Engineer: The target is the rRNA maturation RNase YbeY from Sphingorhabdus sp., with this sequence: MIDVELDMGVVWGNSDFGQSEVEKAVDAAVRFAGLPGLAEYPSPVEVSIKLTDNAEVRALNREWRDKDKPTNVLSFPMLEEDALQQLRHPNLASGSYFLSDAEKIKTLKQVQGDEQEMEMLLGDIILAYETCAAEAKEKDIPVAHHATHLVIHGMLHLLGHDHIEDDEAELMEALEVKALASIGLNNPYND
The starting design, a 63-residue minibinder, has this sequence: MVEVRYYAGGRWRVITVLESELRREPFPLLPYYVRELAAATDPEEAERLARRIERILRVMRRR

Folding the sequences together gives this model.
């Protein structure tokens, strides 16, 4: 279970997008991210999500800009590539040889022996209300539905997905559609 | 060394952060949170920022 640290700005107060909806979006993204080690991780896993305004997102974008980040949502990953590889392939995490079943059990016990001290931070997702609301209005959908999609999008970035190349973008969009469908929301790319 | 003093829970508190920690990957927003905490006037906002900073530092320093 992912622990969602939510900081909700007052501007989001009437959006119908709060803790429960954010948790649904996060959980859906995790189910489709391709990281089976994450579901079995023995210690707390946390993500920080800030629902804020255009002014703050603009300031962050200017100062910490990554050219691949959209202006309606910013993502700041905290997992390094070797951590992502361990989560993607938990049985190969030790690296250099294949283990017997007994050795795998011993290795897993060693990892699990210190659960509270192995806390994992996925990173930060930061949404701008005014841009999100304008986009939702253009699409004639509720703000909460659009924000759900943006949280899933940001989560996939934190979990190692990217959309720099066209084929990466198509794969990431497919994961987003699957995640949205799993919680009863329509495909945002066909409507 | 940077000391960030803030008011929360009815008293003044401090978080100490090393300057090397403010540049350490993969924690790009730590300097932002430190700056925001130093400027915070709302105790509830200060408490949230302090918790975030402390979680980041706990993970960073475990290694």
């Amino acid at each position: 279970m992912i622990d969602v640290e939510l900081d909700m700005g007052v501007v989001w107060g009437n959006s119908d997008f709060g803790q429960s909806e954010v948790e649904k979006a996060v959980d859906a993204a995790v189910r489709f991210a391709g990281l089976p080690g994450l579901a079995e991780y023995p210690s707390p896993v946390e993500v920080s999500i800030k629902l804020t305004d255009n002014a703050e997102v603009r300031a962050l974008n200017r100062e910490w800009r990554d050219k691949d980040k959209p202006t309606n949502v910013l993502s700041f990953p905290m997992l390094e590539e070797d951590a992502l590889q361990q989560l993607r392939h938990p049985n190969l995490a030790s690296g250099s040889y294949f283990l017997s079943d007994a050795e795998k059990i011993k290795t897993l016990k060693q990892v699990q022996g210190d659960e509270q001290e192995m806390e994992m931070l996925l990173g930060d997702i930061i949404l701008a209300y005014e841009t999100c609301a304008a986009e939702a209005k253009e699409k004639d959908i509720p703000v909460a539905h659009h924000a759900t999609h943006l949280v899933i999008h940001g989560m996939l970035h934190l979990l190692g997905h990217d959309h720099i190349e066209d084929d990466e973008a198509e794969l990431m969009e497919a994961l987003e559609v699957k995640a949205l469908a799993s919680i009863g929301l329509n495909n945002p790319y066909n409507d | 060394m940077v000391e960030v003093r803030y008011y929360a829970g009815g008293r003044w508190r401090v978080i100490t952060v090393l300057e090397s920690e403010l540049r350490r990957e993969p924690f790009p927003l730590l300097p932002y949170y430190v700056r925001e905490l130093a400027a915070a006037t709302d105790p509830e906002e200060a408490e949230r920022l302090a918790r975030r900073i402390e979680r980041i530092l706990r993970v960073m320093r475990r290694r």
What does the site look like?

Analyst: It has a greasy side and an acidic side. The target's Leu60, Trp64, Phe76, Pro77 and Met78 offer hydrophobic surface, faced by the binder's loop at 26 to 28 and the start of its helix 2. The target's Glu5, Asp7, Glu46, Glu119 and Asp124 supply negative charge, faced by arginines on the binder's helix 3. The structures and the binding outcomes discussed here are all computed, not measured.

Engineer: The starting design is the reference, then. Take p.Tyr32Gln + p.Arg52Met. Tyr32, on helix 2, hydrogen-bonds to the target's Glu56 and packs on its Leu60. Arg52, on helix 3, forms salt bridges with the target's Glu46 and Asp124, lies against Ser48 and hydrogen-bonds to the backbone of Gly123. Does this pair bring about stronger binding than the reference?

Analyst: No, predicted binding weakens greatly, and the reference stays. The model finds no placement of this mutant it can trust, so there are no new contacts to read. Methionine cannot replace arginine's charge beside those acids, which may contribute, but the two mutations are not separated here.

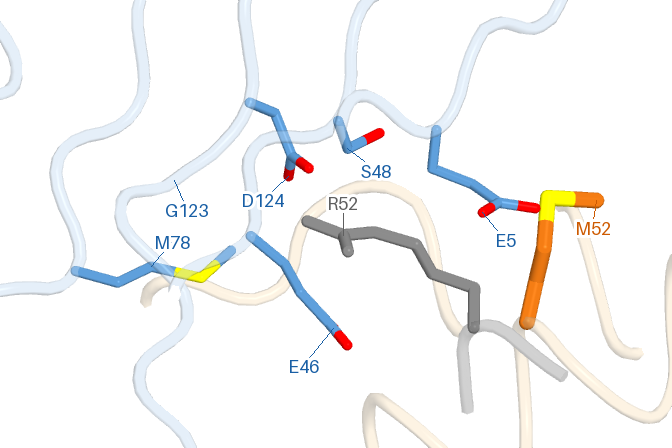
Close-up of p.Arg52Met near the target's Glu46, Ser48, Gly123 and Asp124, with the old side chain gray, the new one orange and target residues blue. Here and below, any dashes link polar atoms that lie close in one sampled model; the description keeps to bonds found in a majority of the models.

Engineer: Now p.Tyr32Trp alone, replacing the same tyrosine with its Glu56 hydrogen bond and Leu60 packing. True or false: it would cost the binder some of its binding to the target.

Analyst: False; predicted binding is about the same, and the reference is unchanged. Trp32 loses the hydrogen bond but packs on the target's Glu56, Leu60 and Ile126. The wider aromatic surface probably offsets the lost polar contact.

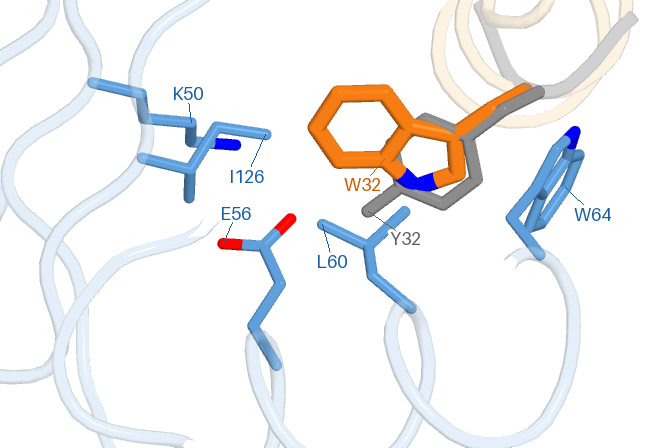
Close-up of p.Tyr32Trp with the target's Glu56, Leu60 and Ile126.

Engineer: Suppose p.Tyr32His were present at that position instead. Would this binder become a poorer binder of the target?

Analyst: Yes, a poorer one by prediction, so it is not kept. Yet His32 still hydrogen-bonds to the target's Glu56 and packs on Glu56 and Leu60. Elsewhere, the binder's Pro28 gains packing on the target's Trp64 while Leu29 loses it, and the binder's Glu36 gains a salt bridge with the target's Lys50. These contacts don't explain the decline.

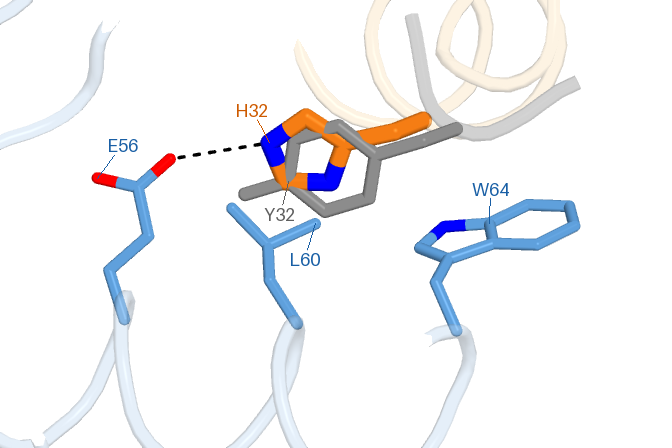
Close-up of p.Tyr32His with the target's Glu56, Leu60 and Trp64.

Engineer: Next, p.Arg35Leu + p.Arg62Tyr. Arg35, on helix 2, forms a salt bridge with the target's Glu63. Arg62, near the end of helix 3, hydrogen-bonds to the backbone of the target's Glu117 and Glu119 and packs on Glu117 and Met118. Does the pair bring about stronger binding?

Analyst: No, binding is predicted to weaken, and the reference stands. Leu35 makes no steady contact with the target, and Tyr62 packs only on its Asp114 and Met118. Two positive charges are gone from beside an acidic surface, a likely cost, though the pair doesn't show which matters more.

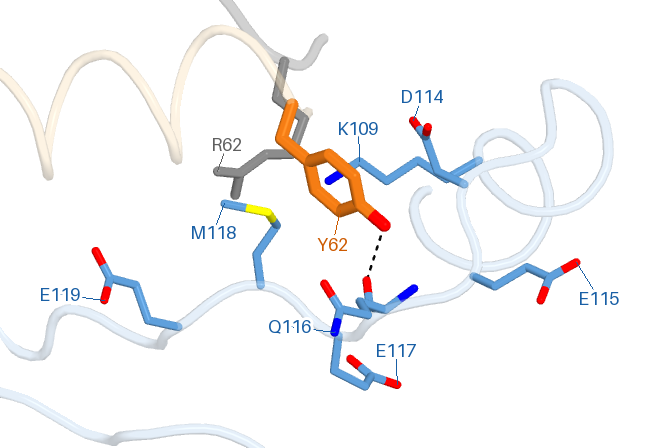
Close-up of p.Arg62Tyr with the target's Asp114, Glu117, Met118 and Glu119.

Engineer: True or false: p.Arg63Gln would cost the binder some of its binding. Arg63 sits in the tail after helix 3 and forms a salt bridge with the target's Glu80.

Analyst: False; binding is predicted to hold at about the same level, and the reference remains. Gln63 has no steady target contact, while the binder's Arg55 gains packing on the target's Leu121. The salt bridge at 63 seems to contribute little in this design.

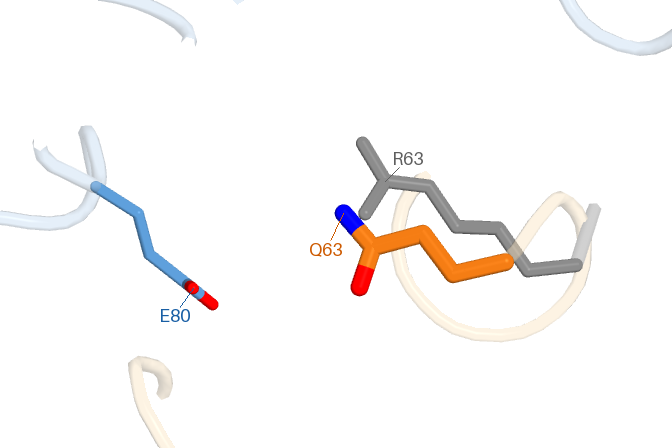
Close-up of p.Arg63Gln with the target's Glu80.

Engineer: Suppose p.Pro28Val were present. Pro28 lies in the loop before helix 2 and packs on the target's Phe76. Would the mutant be a poorer binder?

Analyst: No, a better one by prediction, and it becomes the new reference. Val28 packs on both Trp64 and Phe76 of the target, and the binder's Tyr32 gains a hydrogen bond to the target's Lys50. A compact hydrophobic side chain probably suits these two aromatic rings.

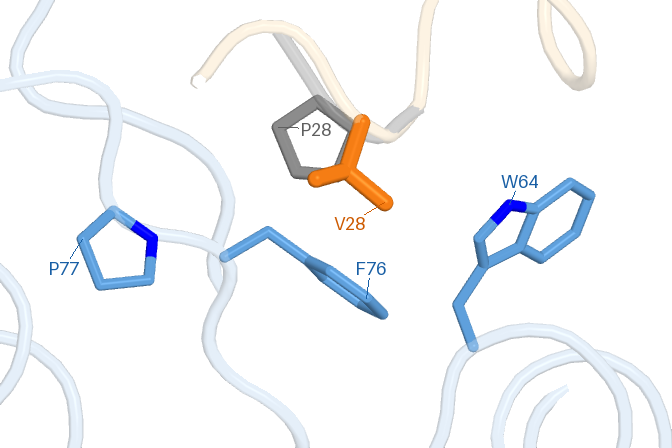
Close-up of p.Pro28Val with the target's Trp64 and Phe76.

Engineer: With Val28 in place, Tyr32 hydrogen-bonds to the target's Lys50 and Glu56 and packs on Leu60 and Trp64. Does p.Tyr32Trp bring about stronger binding in this setting?

Analyst: No; predicted binding roughly matches the reference, which stays. Trp32 gives up both hydrogen bonds, packs on the target's Glu56, Leu60 and Trp64, and adds Ile126. As before, extra aromatic contact seems to trade evenly against lost polar contact.

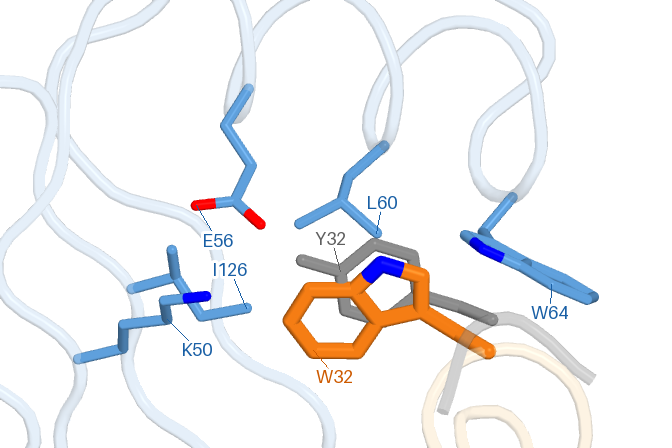
Close-up of p.Tyr32Trp in the Val28 design, with the target's Lys50, Glu56, Leu60, Trp64 and Ile126.

Engineer: True or false: p.Arg35Phe would cost the binder some of its binding. Arg35 still pairs with the target's Glu63.

Analyst: True, binding is predicted to be lost, and the mutation is dropped. Phe35 finds no steady contact with the target. Losing the charge pair without gaining any packing is the likely reason.

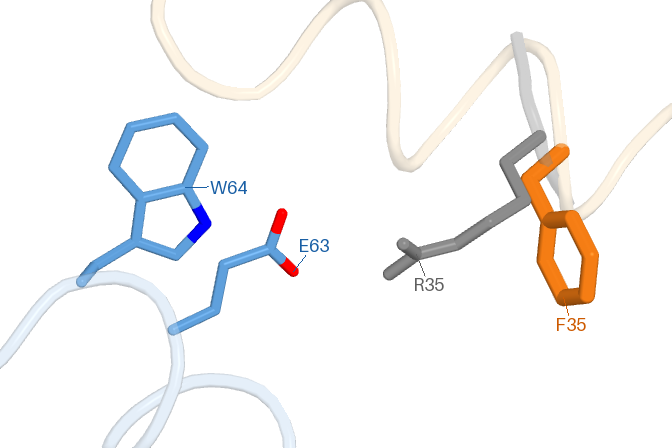
Close-up of p.Arg35Phe with the target's Glu63 and Trp64.

Engineer: Suppose p.Arg52His were present. Arg52 bridges the target's Glu46 and Asp124, packs on Ser48 and holds the backbone of Gly123. Would this be a poorer binder?

Analyst: Yes, a far poorer one by prediction, and the reference is kept. Again no reliable placement emerges, so new contacts can't be described. Histidine is shorter than arginine and mostly uncharged at neutral pH, so it is probably a weak partner for these acids.

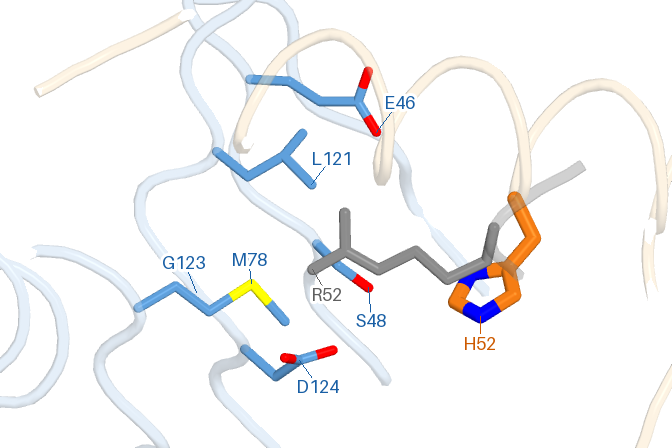
Close-up of p.Arg52His, laid onto the earlier design's pose, with the target's Glu46, Ser48, Gly123 and Asp124.

Engineer: Consider p.Arg48Asn + p.Arg63Tyr. Arg48, on helix 3, forms a salt bridge with the target's Asp7; Arg63 now only grazes Met78 and Glu80. Does the pair bring about stronger binding?

Analyst: No, predicted binding falls sharply, and the reference holds. Asn48 makes no steady contact, Tyr63 only brushes the target's Met118, and the binder's Tyr32 loses its hydrogen bond to Lys50. The lost charge pair with Asp7 may weigh most, since p.Arg63Gln was tolerated earlier, but the pair doesn't prove it.

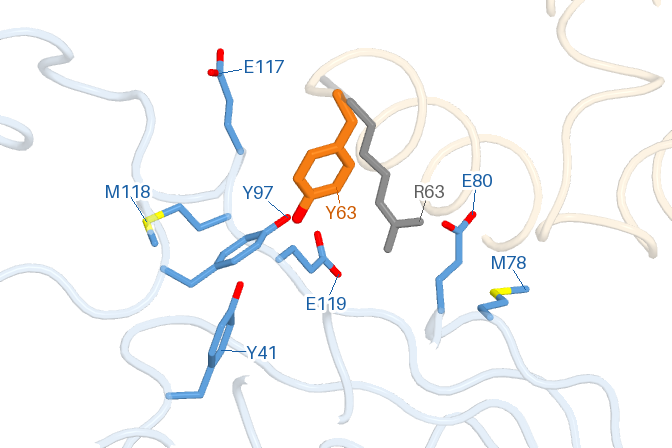
Close-up of p.Arg63Tyr with the target's Met78, Glu80 and Met118.

Engineer: True or false: p.Tyr32Thr would cost the binder some of its binding. It replaces the tyrosine that touches Lys50, Glu56, Leu60 and Trp64.

Analyst: False; it is predicted to gain binding, and becomes the reference. Thr32 itself has only slight contact with the target's Lys50 and Glu56. Around it, the binder's Glu25 now packs on Trp64, Pro26 on Pro77 and Leu29 on Lys50, while Leu29 leaves Trp64 and Phe76 and Tyr33 loses its hydrogen bond to Asp124. The smaller side chain may let its neighbors resettle, though the contacts explain the gain only partly.

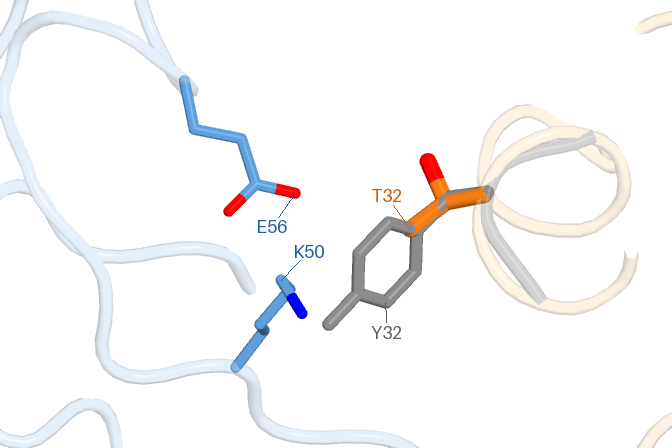
Close-up of p.Tyr32Thr, with the old binder laid onto the new pose, and the target's Lys50 and Glu56.

Engineer: Suppose p.Glu25Pro were present, in the loop where Glu25 packs on the target's Trp64. Would the binder become a poorer one?

Analyst: No, about as good as before by prediction, so the reference doesn't change. Pro25 packs on Trp64 too. The carboxylate apparently adds little there.

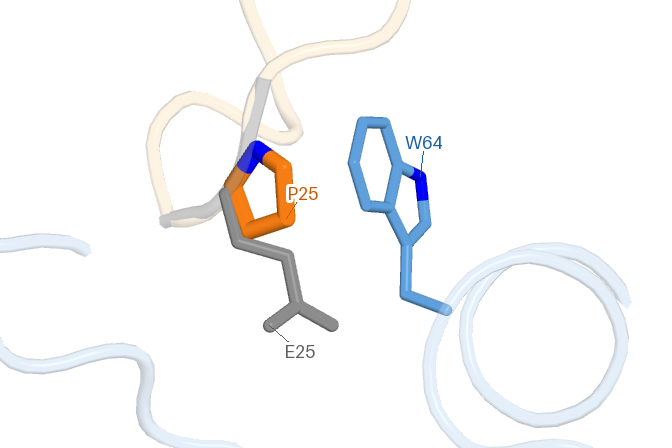
Close-up of p.Glu25Pro with the target's Trp64.

Engineer: Now p.Arg24Tyr + p.Val28Trp. Arg24 barely meets the target's Trp64, while Val28 packs on Leu60, Trp64 and Phe76. Does the pair bring about stronger binding?

Analyst: No, binding is predicted to weaken severely, and the reference stays. The binder shifts on the target. Tyr24 hydrogen-bonds to Glu80, and Trp28 packs on Trp64, Lys67 and Phe76 but leaves Leu60. The binder's Glu25, Pro26 and Leu29 lose their contacts with Trp64, Pro77 and Lys50, respectively. Trp28 may be too bulky for this spot, but Tyr24 could share the blame.

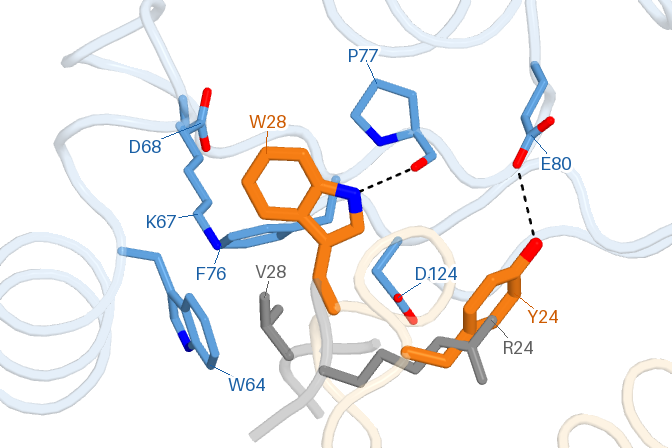
Close-up of p.Arg24Tyr + p.Val28Trp with the target's Trp64, Lys67, Phe76 and Glu80.

Engineer: True or false: p.Glu25Pro + p.Ala50Gly would cost the binder some of its binding. Glu25 packs on Trp64; Ala50, on helix 3, has no steady target contact.

Analyst: False; binding is predicted to improve, and this mutant becomes the reference. Pro25 keeps the Trp64 packing and Gly50 touches nothing steadily. The binder's Arg62 gains a salt bridge with the target's Glu119, while Arg55 loses its packing there. Since p.Glu25Pro alone made little difference, Gly50 or the combination seems responsible, but the contacts don't show how.

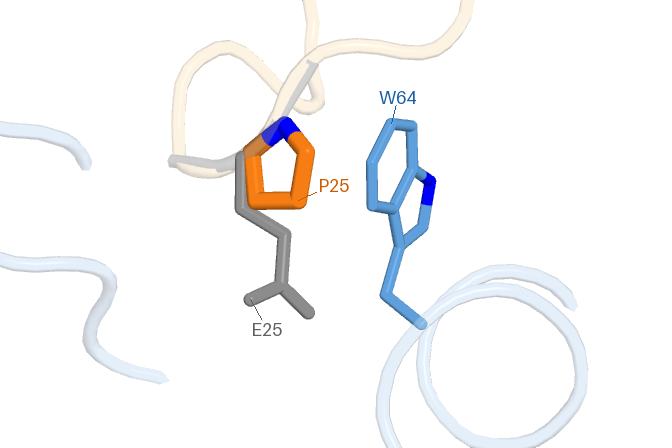
Close-up of p.Glu25Pro, from the mutant with p.Ala50Gly, with the target's Trp64.

Engineer: Suppose p.Pro26Asp were present. Pro26 packs on the target's Pro77 and Met78. Would this be a poorer binder?

Analyst: Yes, a poorer one by prediction, and the reference is retained. Asp26 makes only light contact with the same two residues. A charged side chain is probably a poor match for that hydrophobic surface.

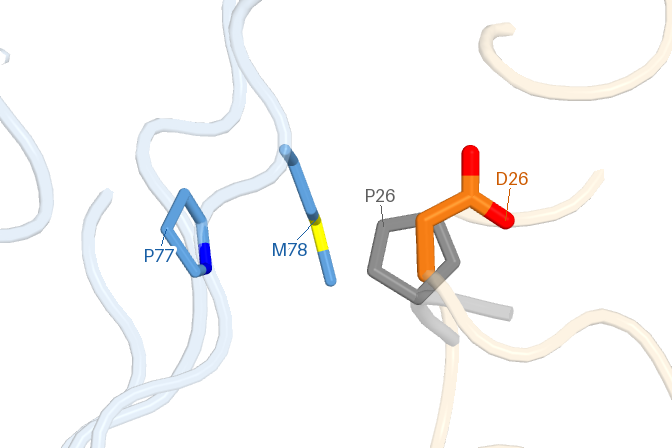
Close-up of p.Pro26Asp with the target's Pro77 and Met78.

Engineer: Which design is best overall?

Analyst: The one carrying p.Glu25Pro, p.Pro28Val, p.Tyr32Thr and p.Ala50Gly, predicted to bind far better than the starting design: MVEVRYYAGGRWRVITVLESELRRPPFVLLPTYVRELAAATDPEEAERLGRRIERILRVMRRR

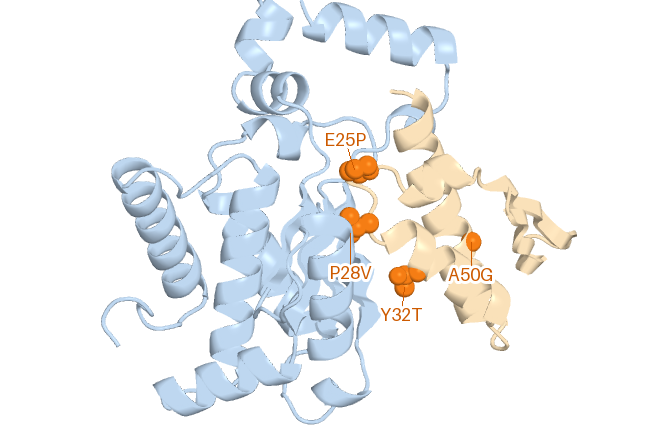
The whole final complex, target pale blue and binder pale orange, with the side chains that differ from the start as orange spheres.

Engineer: So what does this target want from a binder?

Analyst: The predictions favor a compact, hydrophobic loop against the greasy side: proline at 25 and 26, and valine at 28, over the target's Leu60, Trp64, Pro77, Met78 and Phe76. Aspartate at 26 is disfavored, and tryptophan at 28 is suspect, though it was tried only alongside another change. At 32, threonine is favored once Val28 is present; tryptophan roughly equals tyrosine, and histidine does worse.

On helix 3, the predictions favor long, positively charged side chains facing the target's acids. Arg52 looks the most demanding: both replacements came out far worse, one of them alone. In the final model it pairs with the target's Glu5 and Asp7. Arg48 and Arg62 are probably worth keeping too, though each was changed only as part of a pair. On helix 2, keep Arg35 rather than a greasy residue. Position 63 looks more forgiving, at least toward glutamine. Glycine at 50 is favored only in combination with Pro25, for reasons the contacts leave open.